Side-chain replacements in a minibinder against a Streptomyces SnoaL-like protein

The target is a SnoaL-like domain-containing protein from Streptomyces: MDDTPAHVVEAAFRHYRSQDREAALPLYADDFTFTSPQDDHIDKAAFFERCFPTADRLTEQRLLHVTPADQEVVFAHYEYELTTGERHRNVEAITVRDGLIREVQVFFGGKV

The starting design is a 64-residue minibinder: RKITLDDVDRLARKYGVEPAAKFARYLVKRGIPADVYLNVMLEVFGHNENARKYIDELFKLSAA

Computed backbone of the complex, before any changes:
Amino acid sequence: MDDTPAHVVEAAFRHYRSQDREAALPLYADDFTFTSPQDDHIDKAAFFERCFPTADRLTEQRLLHVTPADQEVVFAHYEYELTTGERHRNVEAITVRDGLIREVQVFFGGKV
Amino acid sequence: RKITLDDVDRLARKYGVEPAAKFARYLVKRGIPADVYLNVMLEVFGHNENARKYIDELFKLSAA
């Protein structure tokens, strides 16, 4: 299996959707940080406790594009639908180094 | 020409586009080329009219 940044990110999104924590955990570096409008540089443990389980609030998530930005960073552009029927679009800037996700920053694109 | 943090913030104030501006600020700080990120910004934020105008202004600056 090719461990390119794009493939690692695609796997991470797949495991998020399936809620496969055991498969997701090894994709993330021990010093991983996660930032969103609601969270500021939280660590791997906090991310998997608070953010990873939020898939239960979604009826759908579609990873639209994974675009390399530089040697370490890829953009993950996706849409999701909440259980309320409301649809949203985001982009994540995801730093992958040595086959591991080291940082995620989430940027809200807003309601679609 | 390169887009600066001052460009990003000045235009963000003009158009009121905080999420798009946050993304652009991150990208400028990291040194990601404008031709890479502006197209992504258009796809992600371009459905919002003010964000699209903001991104169009950034395109104009990058082409200068």

The site lies mostly on the target's strands, where Phe75, Val91 and Phe107 form a hydrophobic patch. The binder covers it with Phe23, Tyr26 and Leu27 from helix 2 and Tyr37, Val40, Val44 and Phe45 from helix 3. At one edge, binder Arg30 pairs with the target's Asp70 and Glu72; at another, binder His47 meets the target's Gly109, Lys111 and Val112. All structures and binding effects here are computed, not measured. Each mutant is made from the current lead, the best design so far, and compared with it.

Following Phe23 to Tyr and Phe45 to Ile, the binder is predicted to bind far more weakly. Both phenylalanines rest against target Val91 in the lead, and the mutant cannot be placed reliably. Burying a hydroxyl at 23 or losing the ring at 45 could each be costly, but the pair does not separate them.

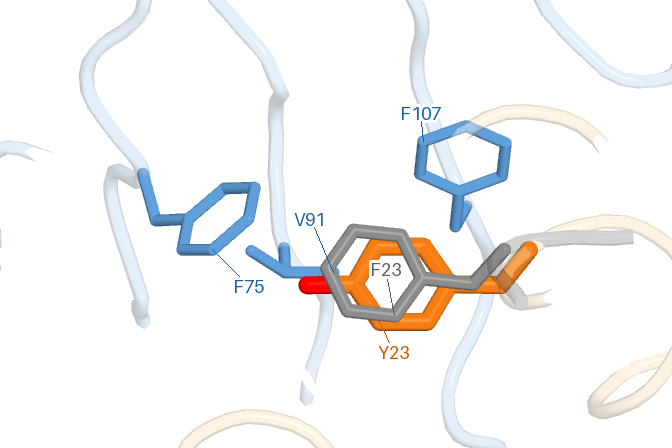
Phe23 to Tyr beside target Phe75, Val91 and Phe107, with the old side chain gray, the new one orange and target residues blue. The close-ups each come from a single predicted structure, whose polar contacts are dashed; the discussion ignores those that don't recur across predictions.

The Ala21 to His mutant is expected to bind about as well as the current lead. Although position 21 is on helix 2, neither side chain keeps a steady contact with the target, which probably explains the indifference. Alanine stays.

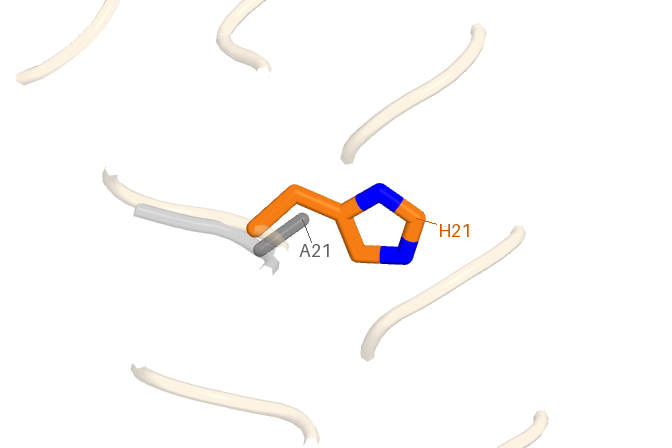
Ala21 to His, with no target residue near enough to draw.

Relative to the current lead, Phe23 to Trp with Arg30 to Tyr is modelled to strongly disfavor complex formation. No dependable bound arrangement emerges. The indole may be too large for the space among target Phe75, Val91 and Phe107, while tyrosine cannot reproduce the arginine's salt bridges.

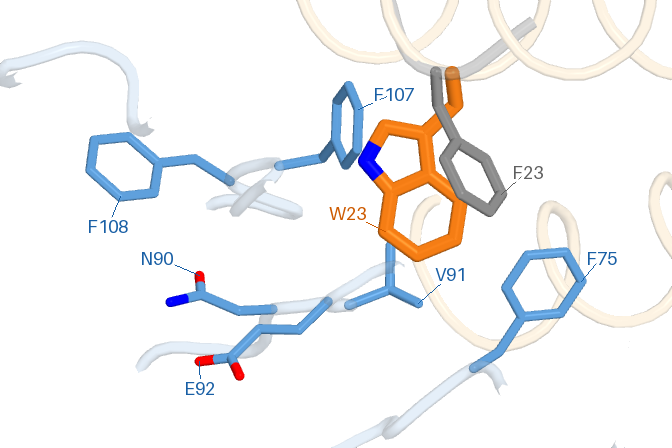
Phe23 to Trp, laid onto the earlier design's pose, near target Phe75, Val91 and Phe107.

With the current lead as the baseline, His47 to Arg raises predicted affinity. This loop residue gives up hydrogen bonds to the backbone of target Gly109 and Lys111, keeps touching Val112 and now lies against Arg89; binder Ile32 also loses target Phe75. Lost hydrogen bonds and neighboring positive charges do not readily explain a gain. Arg47 is carried forward.

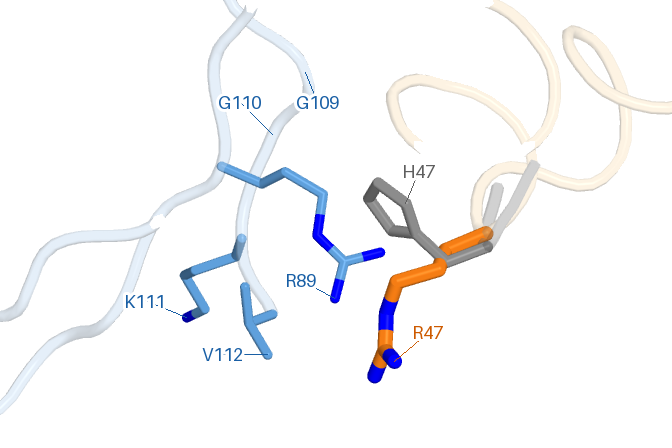
His47 to Arg with target Arg89, Gly109, Lys111 and Val112.

Following Phe45 to Val and Arg47 to Tyr, binding is expected to be much weaker. The mutant has no trustworthy position on the target. Valine may be too short to cover target Val91 and Gly109 as the phenylalanine does, though the loop replacement could also contribute.

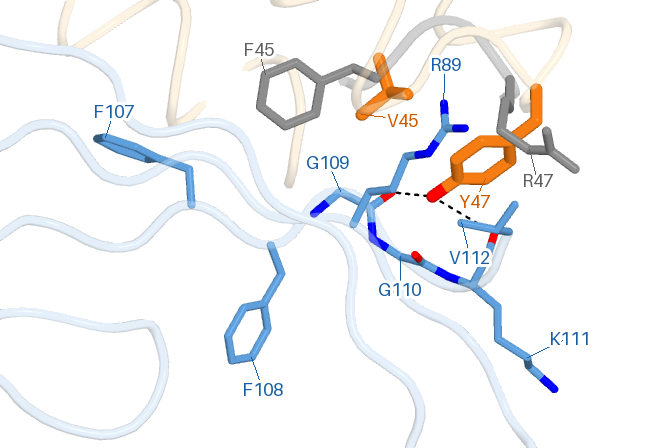
Arg47 to Tyr and Phe45 to Val near target Arg89, Phe107, Gly109 and Val112.

The Arg30 to Val mutant is predicted to bind more weakly than the current lead. Arginine reaches from helix 2 to form a salt bridge with target Glu72 and lean on Val73, whereas valine only grazes Val73. This acidic edge appears to reward a long, positive side chain.

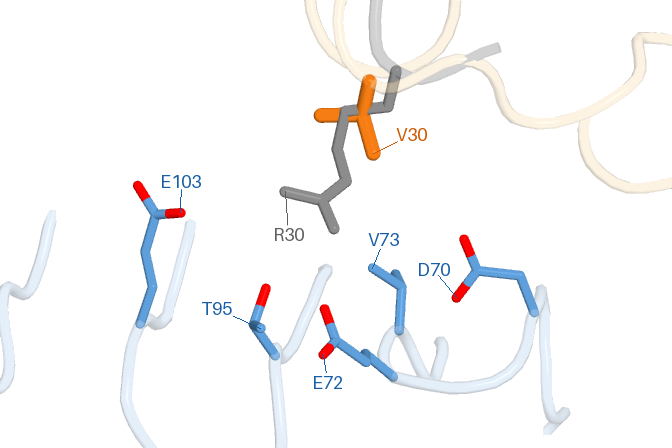
Arg30 to Val facing target Asp70, Glu72 and Val73.

Relative to the current lead, Ile32 to Leu seems to leave predicted complex formation essentially unaffected. This loop residue keeps target Ala69 and trades Asp70 for Phe75. Binder Tyr37 gains a hydrogen bond to the Ala69 backbone, while binder Val36 and Val40 lose their respective contacts with Ala69 and Phe75. The shifts plausibly cancel, and isoleucine stays.

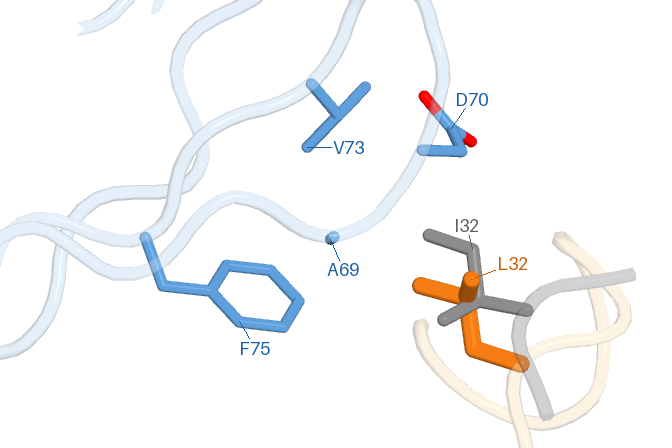
Ile32 to Leu beside target Ala69, Asp70, Val73 and Phe75.

Against the current lead, Tyr26 to Gln lowers computed affinity. The tyrosine on helix 2 lies across target Ala93, Gln105 and Phe107, but glutamine merely brushes the latter two. A flexible polar chain is probably a poor substitute for a broad ring on this surface.

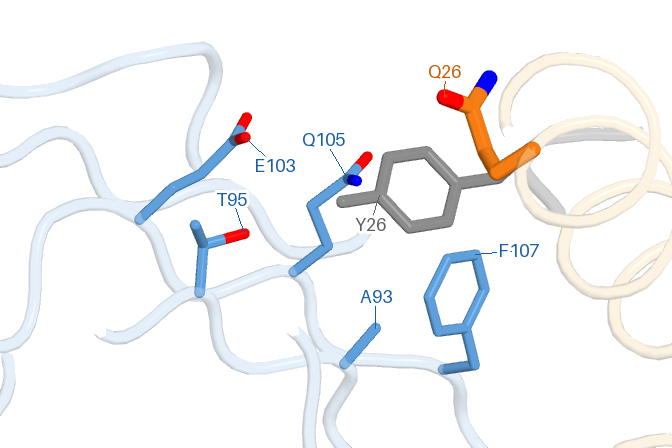
Tyr26 to Gln over target Ala93, Gln105 and Phe107.

Following Leu27 to Lys and Arg30 to Val, the binder is predicted to bind far more weakly. No convincing complex is found. Valine at 30 is already unfavorable alone, and the larger drop suggests an added penalty for putting a charge where Leu27 meets target Phe75.

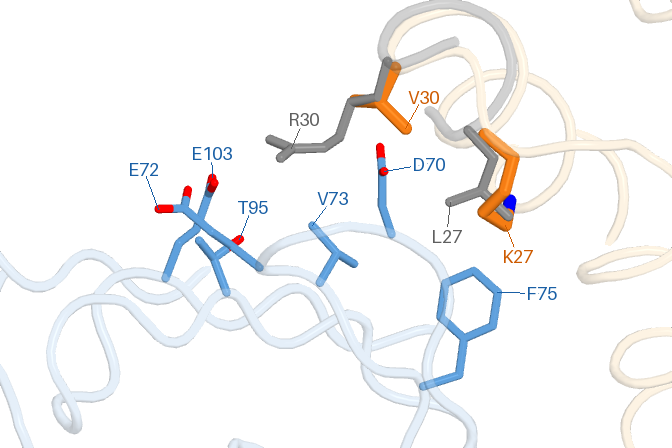
Arg30 to Val and Leu27 to Lys with target Asp70, Glu72, Val73 and Phe75.

The Lys22 to Gln mutant is expected to bind roughly on par with the current lead. Either helix 2 side chain rests on target Phe107, so the contact probably depends on the methylene groups more than the charge. Lysine is retained.

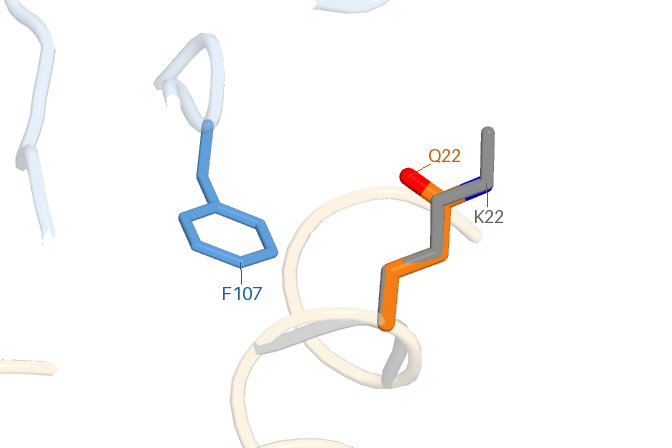
Lys22 to Gln next to target Phe107.

Relative to the current lead, Phe23 to Ala with Arg30 to Lys is computed to strongly disfavor the complex. Alanine keeps target Phe107 but no longer reaches Phe75 or Val91. Lysine exchanges the salt bridge to target Glu72 for one to Glu103 and hydrogen bonds to Thr95. The new polar contacts may be unable to pay for a hollow in the hydrophobic center, although neither replacement is tested alone.

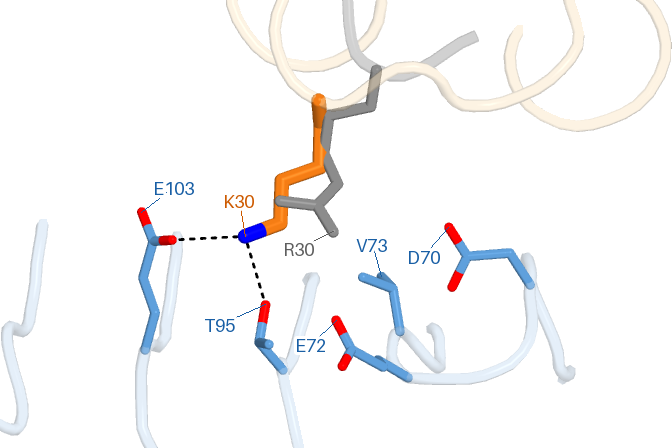
Arg30 to Lys among target Glu72, Val73, Thr95 and Glu103.

Taking the current lead as the baseline, Val40 to Thr raises predicted affinity greatly. Threonine has nearly the shape of valine, with a hydroxyl in place of a methyl, and still touches target Phe75. Further along helix 3, binder Phe45 gains contact with target Phe107. The helix may settle slightly differently, but the contacts hardly account for so large an effect. Thr40 joins Arg47 in the lead.

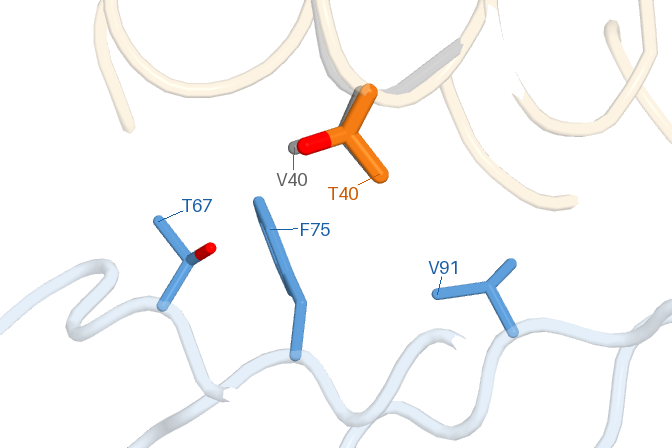
Val40 to Thr near target Thr67, Phe75 and Val91.

Following Val44 to Ile, the binder is modelled to bind much more weakly. The residue keeps target His77 and Val91 but loses Asn90. Binder Phe45 also comes away from target Val91 and Phe107, and binder Arg47 no longer rests on target Arg89. The extra carbon may wedge this end of helix 3 off the strands.

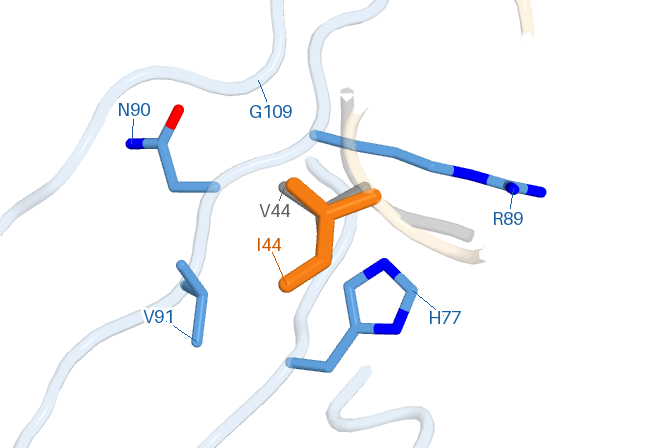
Val44 to Ile against target His77, Asn90 and Val91.

The Val36 to Trp mutant is expected to bind far more weakly than the current lead. Valine sits against Ala69 in a target loop, while tryptophan only skims Pro68 and Ala69. Along helix 3, Thr40 loses target Phe75 and Phe45 loses target Phe107. Despite some new contacts elsewhere, the bulky ring seems to disturb how the helix sits.

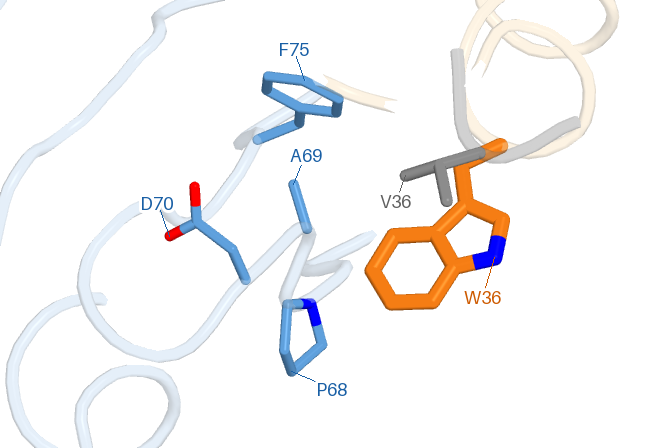
Val36 to Trp beside target Pro68, Ala69, Asp70 and Phe75.

Relative to the current lead, Pro19 to Gln with Arg47 to Tyr is predicted to favor complex formation. On helix 2, proline scarcely reaches the target, whereas glutamine lies against target Phe108 and hydrogen bonds to its backbone. Tyrosine contacts target Arg89 and Val112 without bringing a positive charge next to Arg89. Either could supply the gain, and both are carried forward. The result also points toward Phe45 to Val as the liability in the earlier Tyr47 mutant.

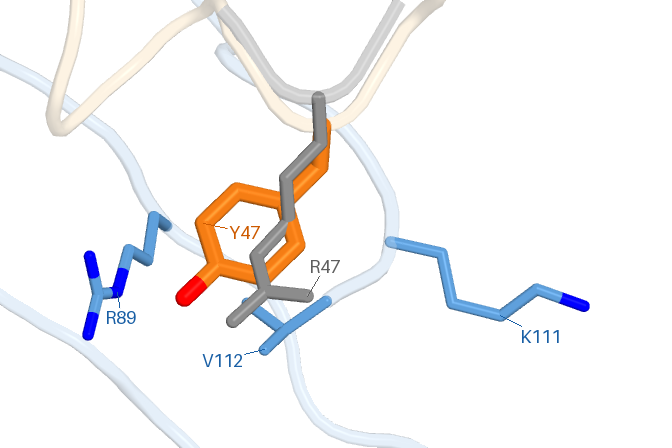
Arg47 to Tyr with target Arg89, Lys111 and Val112.

Compared with the current lead, Leu27 to Phe with Ile32 to Asn lowers modelled affinity. The phenylalanine extends beyond target Phe75 to Ala69, Val73 and Ala93, and asparagine hydrogen bonds to target Asp70 and the Ala69 backbone. However, binder Arg30 loses its salt bridge to target Glu72. That loss, or the cost of stripping water from asparagine, may outweigh the added contacts.

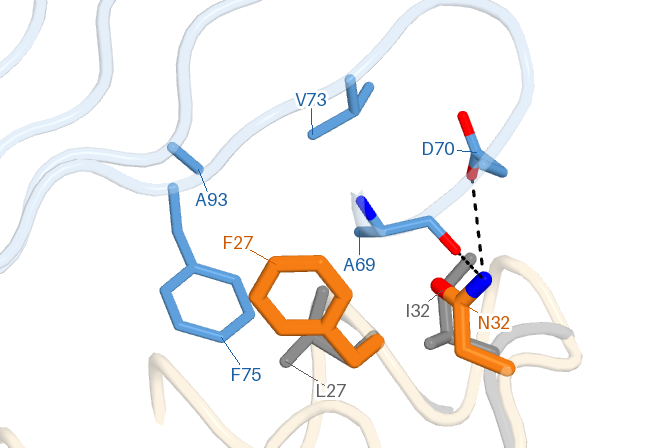
Leu27 to Phe and Ile32 to Asn near target Ala69, Asp70, Val73, Phe75 and Ala93.

Following Gln19 to Lys, binding is expected to be far weaker. The hydrogen bond to the target Phe108 backbone disappears, leaving lysine in only glancing contact, and binder Phe45 loses target Phe107 and Phe108. This suggests that the neutral amide helps secure this corner of the interface.

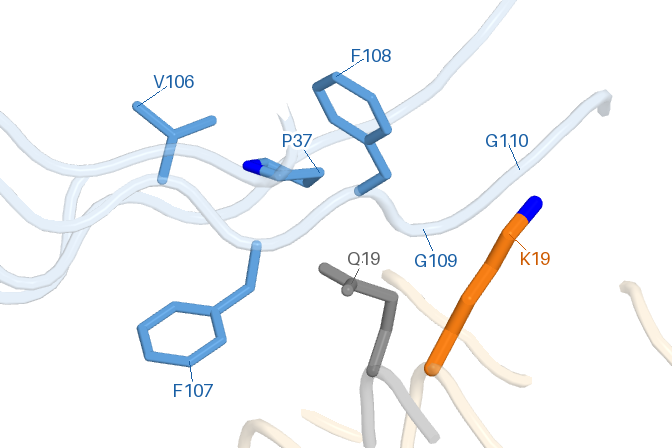
Gln19 to Lys beside target Phe107, Phe108, Gly109 and Gly110.

The mutant combining Gln19 to Leu and Tyr26 to Trp is predicted to bind much more weakly than the current lead. Leucine touches target Phe108 and Gly109, but its side chain cannot hydrogen bond. Tryptophan adds target Val73 and Phe107, while binder Val44 loses target Asn90 and binder Phe45 loses target Val91. The missing hydrogen bond would fit the lysine result, though the larger ring may also shift the binder.

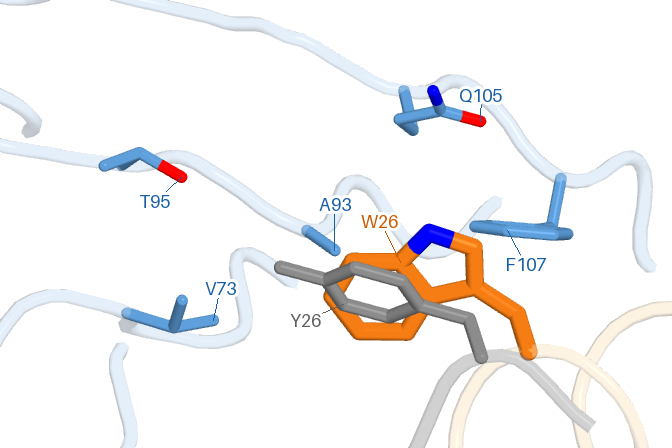
Tyr26 to Trp over target Val73, Ala93, Gln105 and Phe107.

The best design overall carries Pro19 to Gln, Val40 to Thr and His47 to Tyr. It has a confidently modelled interface and is predicted to bind far more strongly than the starting design.

Its sequence is: RKITLDDVDRLARKYGVEQAAKFARYLVKRGIPADVYLNTMLEVFGYNENARKYIDELFKLSAA

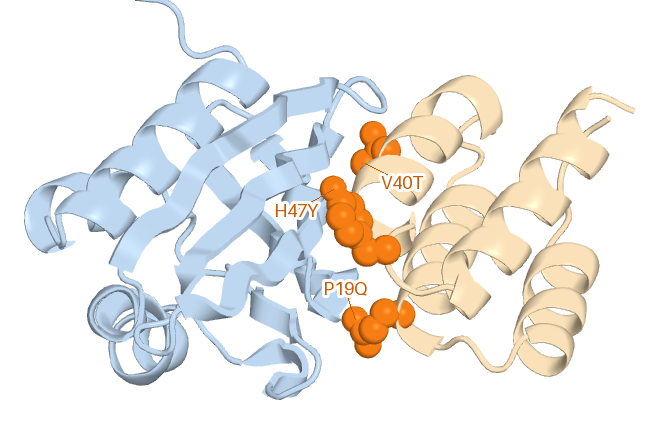
The final complex, with the target pale blue, the binder pale orange and side chains that differ from the start as orange spheres.

For this target, the predictions favor a closely fitted hydrophobic center. Binder Phe23, Leu27, Val44 and Phe45 cover the target's Phe75, Val91 and Phe107, with the ring of Tyr26 alongside. Helix 3 does best with compact side chains at 36, 40 and 44, specifically threonine at 40 and valine at the other two.

Around that center, they favor binder Gln19 to hydrogen bond with the target's Phe108 backbone and binder Arg30 to pair with its Asp70 and Glu72. At binder position 47, they favor a large side chain lying against target Arg89, either arginine or, together with Gln19, tyrosine. Binder positions 21 and 22 tolerate the replacements tried, and 32 accepts leucine.

The predictions argue against extra bulk at 36 or 44, losing the ring at 26, a short neutral residue at 30, and giving up the amide at 19. Altering Phe23, shrinking Phe45 and putting a charge at 27 also look unfavorable, though that evidence comes only from paired replacements.